Q: How does a nanobody grip a mostly helical surface where acidic side chains sit among small greasy patches? The target is an SRPBCC domain-containing protein from unclassified Halobacteriales, possibly just one domain of it.

Target: MVALRLVGTPRRPRVTYISRRRRSAVTWHLRAETTVGASPSVVWSVLVDVESYPEWNPVLRVRGDLAEGERLWALLIDRDLPPTPFRPAVTRVDPGRELRWRTTFPLGTVTAEHSFRMEPAPEGTRFVQSEWFEGSLVDPVLRRLSGSVRRVFDRMNEAMAVRAPHLADADDTEG

Starting nanobody: EVQLVESGGGVVQPGGSLRLSCVASRITVSKNNMAWYRQTPGNQRDWLATINILGRTNYADSVKGRFTVSRDNAKNTVYLQMNSLRPEDTALYYCRDLNYGYWGQGTLVTVSS

A model of the two together, with the target as the first chain:
Amino acid sequence: MVALRLVGTPRRPRVTYISRRRRSAVTWHLRAETTVGASPSVVWSVLVDVESYPEWNPVLRVRGDLAEGERLWALLIDRDLPPTPFRPAVTRVDPGRELRWRTTFPLGTVTAEHSFRMEPAPEGTRFVQSEWFEGSLVDPVLRRLSGSVRRVFDRMNEAMAVRAPHLADADDTEG
Amino acid sequence: EVQLVESGGGVVQPGGSLRLSCVASRITVSKNNMAWYRQTPGNQRDWLATINILGRTNYADSVKGRFTVSRDNAKNTVYLQMNSLRPEDTALYYCRDLNYGYWGQGTLVTVSS
Repeated sequence: MVALRLVGTPRRPRVTYISRRRRSAVTWHLRAETTVGASPSVVWSVLVDVESYPEWNPVLRVRGDLAEGERLWALLIDRDLPPTPFRPAVTRVDPGRELRWRTTFPLGTVTAEHSFRMEPAPEGTRFVQSEWFEGSLVDPVLRRLSGSVRRVFDRMNEAMAVRAPHLADADDTEG
Repeated sequence: EVQLVESGGGVVQPGGSLRLSCVASRITVSKNNMAWYRQTPGNQRDWLATINILGRTNYADSVKGRFTVSRDNAKNTVYLQMNSLRPEDTALYYCRDLNYGYWGQGTLVTVSS
């Protein structure tokens, strides 16, 4: 039995789908986006300054080297989810455009690939978080947690939309 | 192409001080997150300090209170002031642009009695 389900976000467009094809391991895609009033290069600067996350990012802490092939220490800190340590491996670093990482949970039960994308927009940057999930336990886990996971993306996106324009204002006044 | 050139390394006695410099070309230090790392033989490079585009600084616990990162935007230069140096601070010290991942060549600091 294949179920087709559309799951939206409370504040921003989010597309979640369950694959109808038995050969595909991808069962969920969670997406959230916002417009940030700063250039892609400023948004990138905020994103990769992981040591400053405690100043602005309510949901995520990251330590390590953001270089392709490196593993990071990360902690998800959210009031709707248990504190969750994880060890993502960086899969792509494309400055000003995309940061990707992948986490495989124990026994291969869930694999999640996360993407942060920055696309130029008339008012600054369209900042997009996406995550693709694969694995034997993805469907039962995300049936219960997808709403909370979407809120985590939204909270980080909202925090980026506040943080990055302040840095852009500082850049504009420096000569 | 982007270049980061470190200088100021040398030999110093324990308890001494050194100031490292990192002169950047083809990037603007005030518009990029800039960091210092160090490496001992056989080990990975360790993060020490970052100065972000707002000028805010963060430090690794091992150097907090002893090292200070700063910059001079007019000279397009980042500094690392190292005080109360210890033998375990002996390492190659690298400047890095975190936004694009560029590294300098490194400058050697030796703390020995």

A: It has to satisfy charged and nonpolar neighbors together. The target's helices present acidic D171, E51 and E55 alongside W44, S45 and L167, while its loops add D49, D65 and P95. Every structure and binding effect here comes from computation, not measurement. Numbering runs sequentially along each chain, without an antibody scheme.

Q: Taking the starting nanobody as the working design, what happens with N to G at position 58, in CDR2, and L to F at position 98, in CDR3?

A: The design ranks far worse and is dropped. The binder's N58 lies against target E51 and hydrogen-bonds to target S52, which glycine has no side chain to do, while binder L98 only grazes target V48. The variant has no reliable pose, and either mutation could be responsible.

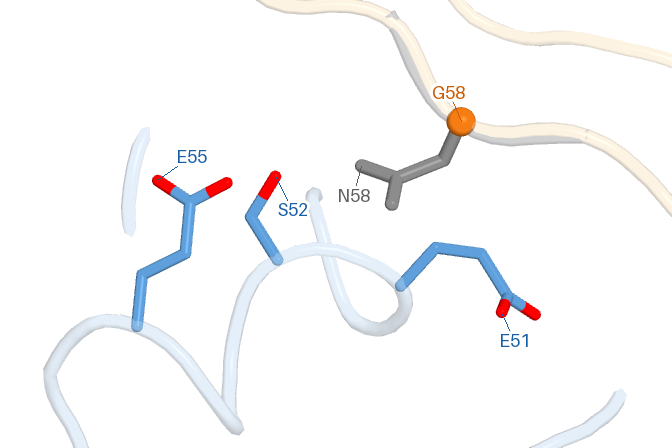
N to G at position 58, overlaid on the earlier pose near target E51, S52 and E55, with the old side chain gray, the new one orange and target residues blue. In every panel, a dashed line is a polar contact in that particular model; the description keeps to bonds found in a majority of the models.

Q: What about L to Y at position 54, in CDR2, with Y to F at position 100, in CDR3?

A: Computed binding falls sharply, so neither stays. Binder L54 rests on target L167, and binder Y100 on target P95. The pair adds a hydroxyl at one nonpolar contact and removes one at the other, but without a dependable pose the cause is unclear.

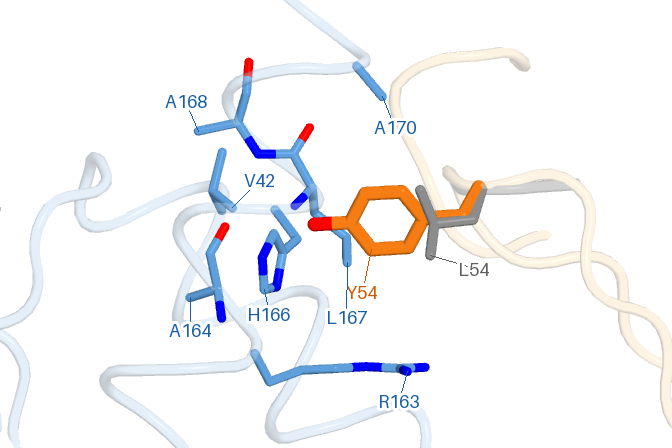
L to Y at position 54, overlaid on the earlier pose near target V42, R163, L167 and A168.

Q: And L to V at position 54 with L to Y at position 98?

A: This comes out far behind in the prediction and is discarded. Valine may be too short to reach target L167, or tyrosine too bulky beside target V48. The model cannot place this binder with confidence, so both are guesses.

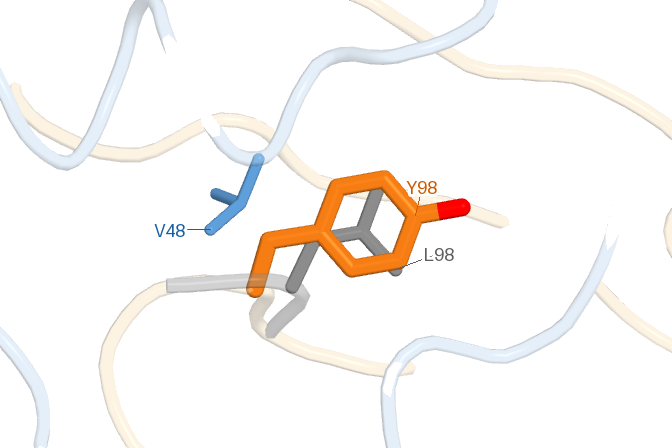
L to Y at position 98, overlaid on the earlier pose beside target V48.

Q: What does N to T at position 33, in CDR1, do?

A: It is predicted to impair binding severely, so the asparagine stays. Binder N33 hydrogen-bonds to the backbone of target S45 and lies against target D49. No trustworthy pose emerges with threonine, whose shorter, branched side chain probably cannot reproduce that bond.

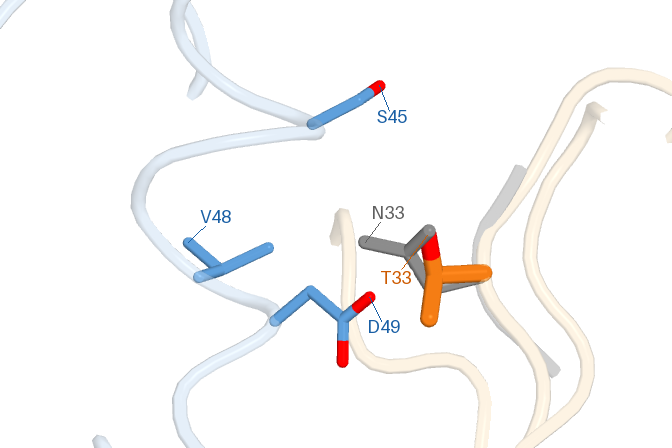
N to T at position 33, with target S45, V48 and D49.

Q: How about T to N at position 50 and R to T at position 56, both in CDR2?

A: The pair ranks far worse, leaving the working design unchanged. Binder T50 only brushes target D49, while binder R56 lies along target E55 and forms a salt bridge with it. Threonine cannot make that bridge, but the pose is uncertain and the two effects cannot be separated.

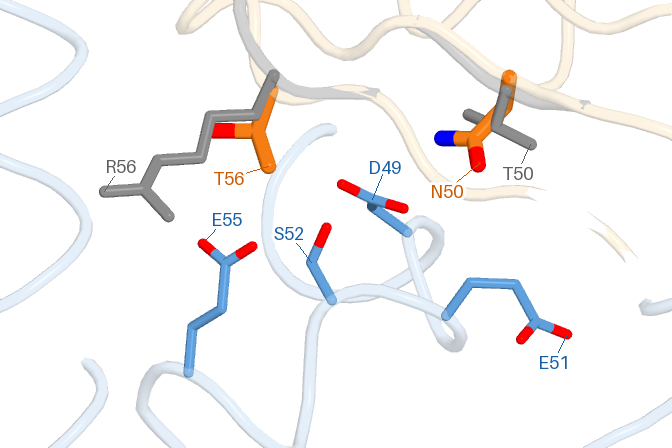
R to T at position 56 and T to N at position 50, overlaid on the earlier pose near target D49, E51, S52 and E55.

Q: What comes of S to K at position 30, in CDR1, with L to F at position 54?

A: Computed binding goes up, and both enter the working design. Binder S30 hardly reaches target D171 and E174, whereas the longer lysine hydrogen-bonds to the D171 backbone. Phenylalanine keeps leucine's contact with target L167 and adds target V46, plausibly covering more nonpolar surface. Binder N58 also moves its hydrogen bond from target S52 to the backbone of target E51. Neither mutation can take the credit alone.

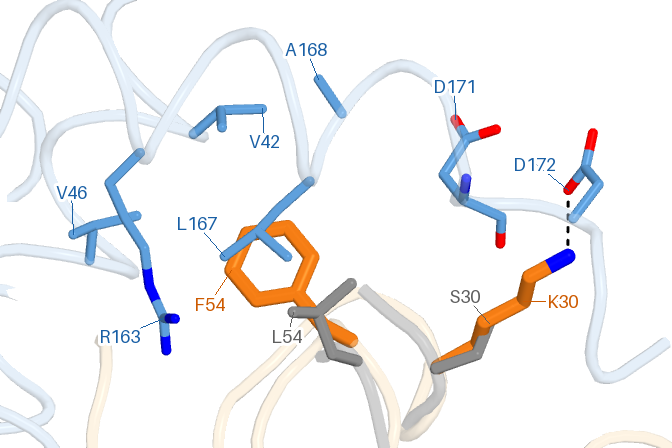
L to F at position 54 and S to K at position 30, with target V46, L167, A168 and D171.

Q: And Y to L at position 100?

A: The ranking hardly moves, so tyrosine is kept. Leucine sits on target P95 as tyrosine does, suggesting that this contact needs no aromatic ring. Elsewhere, binder R56 no longer lies close to the like-charged target R163, with no evident net benefit.

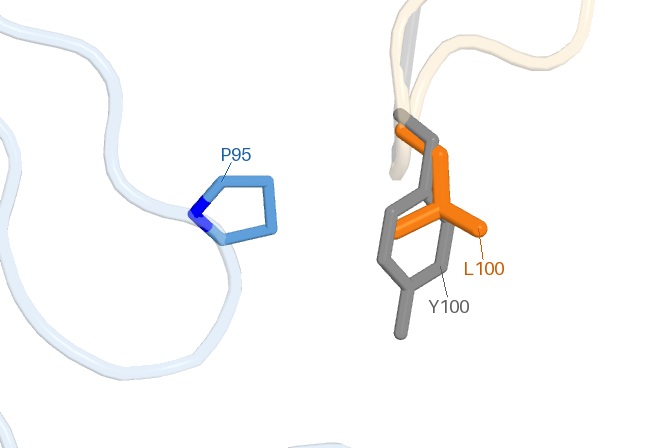
Y to L at position 100, beside target P95.

Q: What about L to R at position 98?

A: It is predicted to improve binding greatly and joins the working design. Leucine makes only glancing contact with target V48, but arginine forms a salt bridge with target E51. A long, positive side chain apparently puts an underused position to work against the acidic helix. Binder N58 also returns its hydrogen bond from the E51 backbone to target S52.

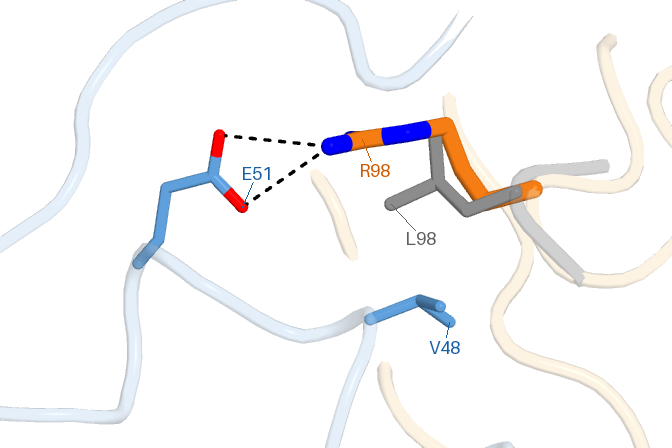
L to R at position 98, with target V48 and E51.

Q: How does R to Y at position 56 with N to S at position 58 fare?

A: It ranks worse and is set aside. Tyrosine trades the salt bridge with target E55 for packing on target L167, and binder F54 gains contact with target V42. Serine scarcely reaches target E51 and S52, losing asparagine's packing and hydrogen bond. The new nonpolar contacts seem not to repay the losses.

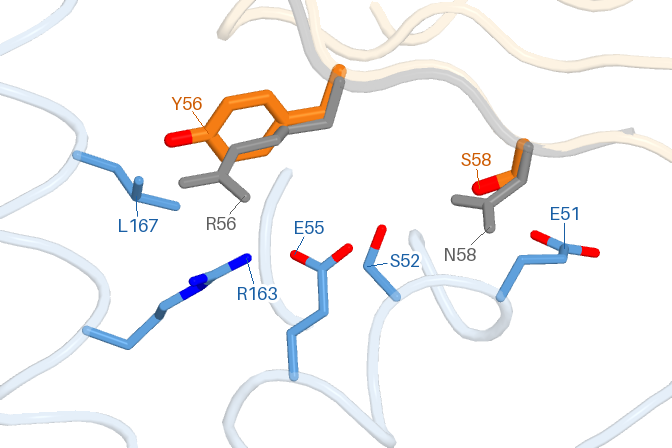
R to Y at position 56 and N to S at position 58, with target E51, S52, E55 and L167.

Q: And R to G at position 56 by itself?

A: Glycine comes out ahead in the prediction and is carried forward. The bridge to target E55 disappears and glycine makes no lasting contact, though binder N99 gains packing on target S45. The contacts do not fully explain this. An exposed salt bridge may be worth little, and glycine may let the loop settle. The result also casts suspicion on the partner mutations at binder positions 50 and 58 in the earlier pairs, although threonine and tyrosine need not behave like glycine.

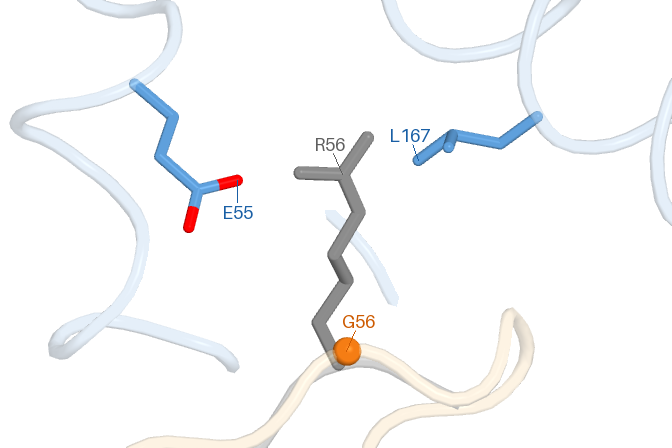
R to G at position 56, with target E55 and L167.

Q: What happens with N to Y at position 33 and F to D at position 54?

A: Computed binding drops steeply, and both are rejected. In the working design, binder N33 bonds to the target S45 backbone and binder F54 lies on target L167 and A168. Tyrosine may crowd the first site, while aspartate would bring negative charge to a greasy patch near target D171. With no credible pose, either could be the cause.

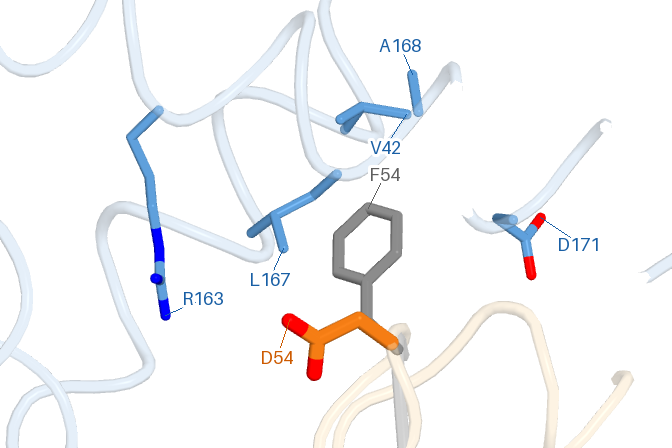
F to D at position 54, overlaid on the earlier pose near target V42, L167, A168 and D171.

Q: What about K to R at position 30 with Y to N at position 100?

A: The design ranks about level and is not adopted. Arginine forms a salt bridge with target D171, where lysine now simply packs. Asparagine largely lets go of target P95, and binder N99 loses packing on target S45. Gains and losses may cancel, or all may be small.

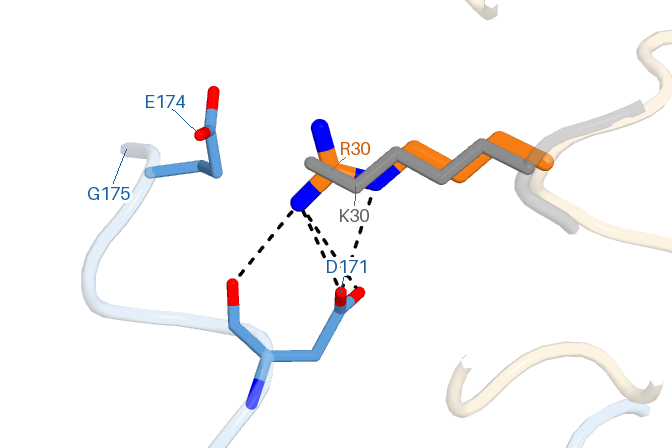
K to R at position 30, with target D171, E174 and G175.

Q: And N to T at position 99, in CDR3?

A: That is predicted to impair binding, so asparagine remains. Threonine preserves the backbone hydrogen bond to target W44, along with the hydrogen bond and packing at target S45. It loses the packing against W44, which suggests that fit matters here as well as hydrogen bonding.

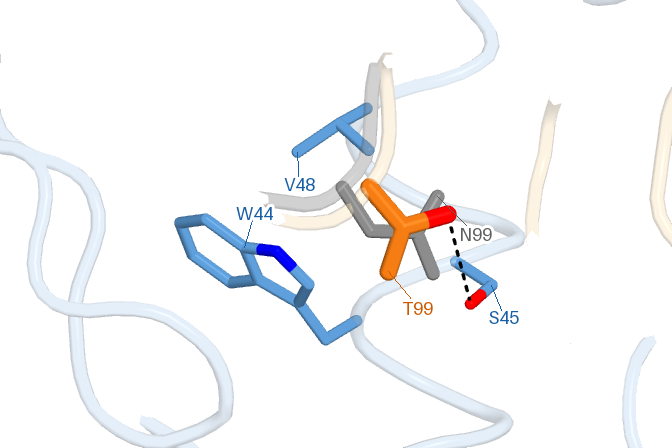
N to T at position 99, with target W44, S45 and V48.

Q: How about I to V at position 53, in CDR2, with F to W at position 54?

A: Computed binding is essentially unchanged, and so the working design stands. Valine loosens isoleucine's contact with target S45, and binder N99 loses packing there too. Tryptophan gives up target A168 but spreads over target S45, V46, L167 and D171, hydrogen-bonding to the L167 backbone. Its broader reach may only offset the losses.

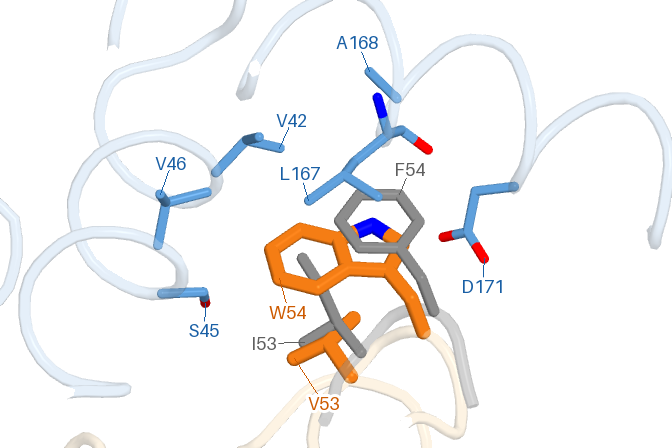
F to W at position 54 and I to V at position 53, with target S45, V46, L167 and D171.

Q: What does K to S at position 31, in CDR1, do?

A: It makes no real difference in the prediction, and lysine stays. Both side chains merely skim target S45, so this position appears peripheral.

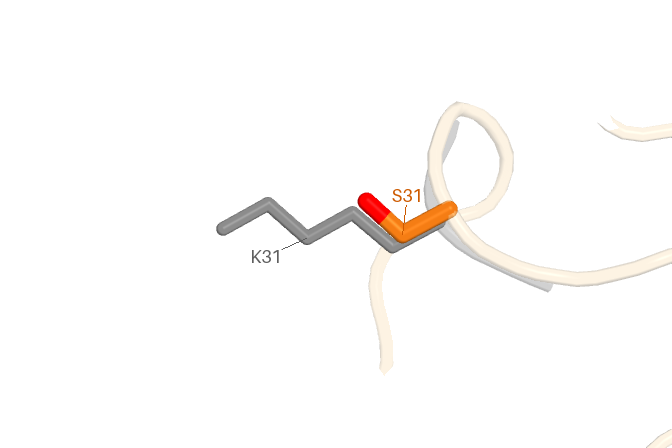
K to S at position 31, with no target residue close enough to be drawn.

Q: And N to W at position 99?

A: It ranks far worse and is not kept. Tryptophan packs on target W44, S45 and P95, while binder N33 gains a hydrogen bond to S45 and binder F54 reaches target V42. However, position 99 loses its hydrogen bonds to W44 and S45. Together with the threonine result, this suggests that the spot needs asparagine's combination of bonding and fit.

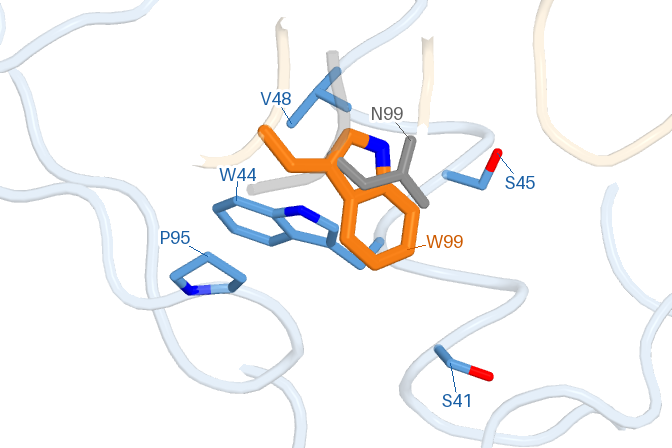
N to W at position 99, with target W44, S45, V48 and P95.

Q: Which design is best overall?

A: The one carrying S to K at position 30, L to F at position 54, R to G at position 56 and L to R at position 98. It ranks far better than the start, with a confidently predicted interface.

Final nanobody: EVQLVESGGGVVQPGGSLRLSCVASRITVKKNNMAWYRQTPGNQRDWLATINIFGGTNYADSVKGRFTVSRDNAKNTVYLQMNSLRPEDTALYYCRDRNYGYWGQGTLVTVSS

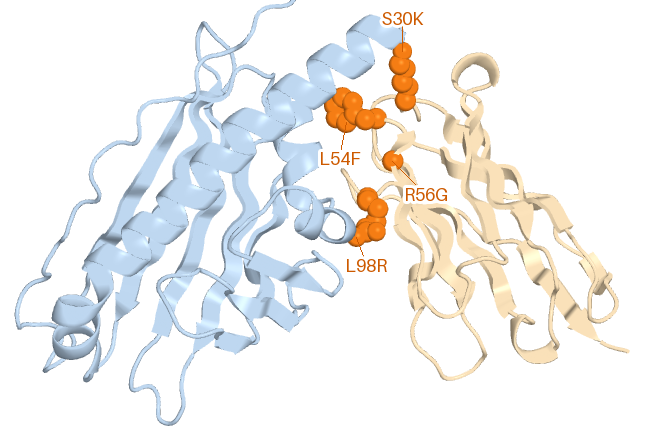
The whole final complex, with the target pale blue, the binder pale orange and side chains that differ from the start as orange spheres.

Q: So what does this target want from a binder?

A: The predictions favor a close polar fit around target W44 and S45, supplied by the binder's N33 and N99, and a long positive side chain at binder position 98 to meet target E51. They favor a large, mostly nonpolar ring at binder position 54 over target L167, a long basic residue at 30 near target D171, and glycine over arginine at 56. The evidence for 30 and 54 comes only from paired mutations.

The modelled interface also rests on binder W47 and N58 against target E51, binder N58 bonding to target S52, binder N52 to target D49, and binder R96 to target D65. Binder position 100 accepts tyrosine or leucine against target P95, and 31 tolerates serine.

The predictions argue against replacing the binder's N33 or N99 and, less certainly, against shortening its N58 or putting a small or acidic residue at 54. Extra packing does not appear to repay lost hydrogen bonds at 99, and not every salt bridge is worth keeping.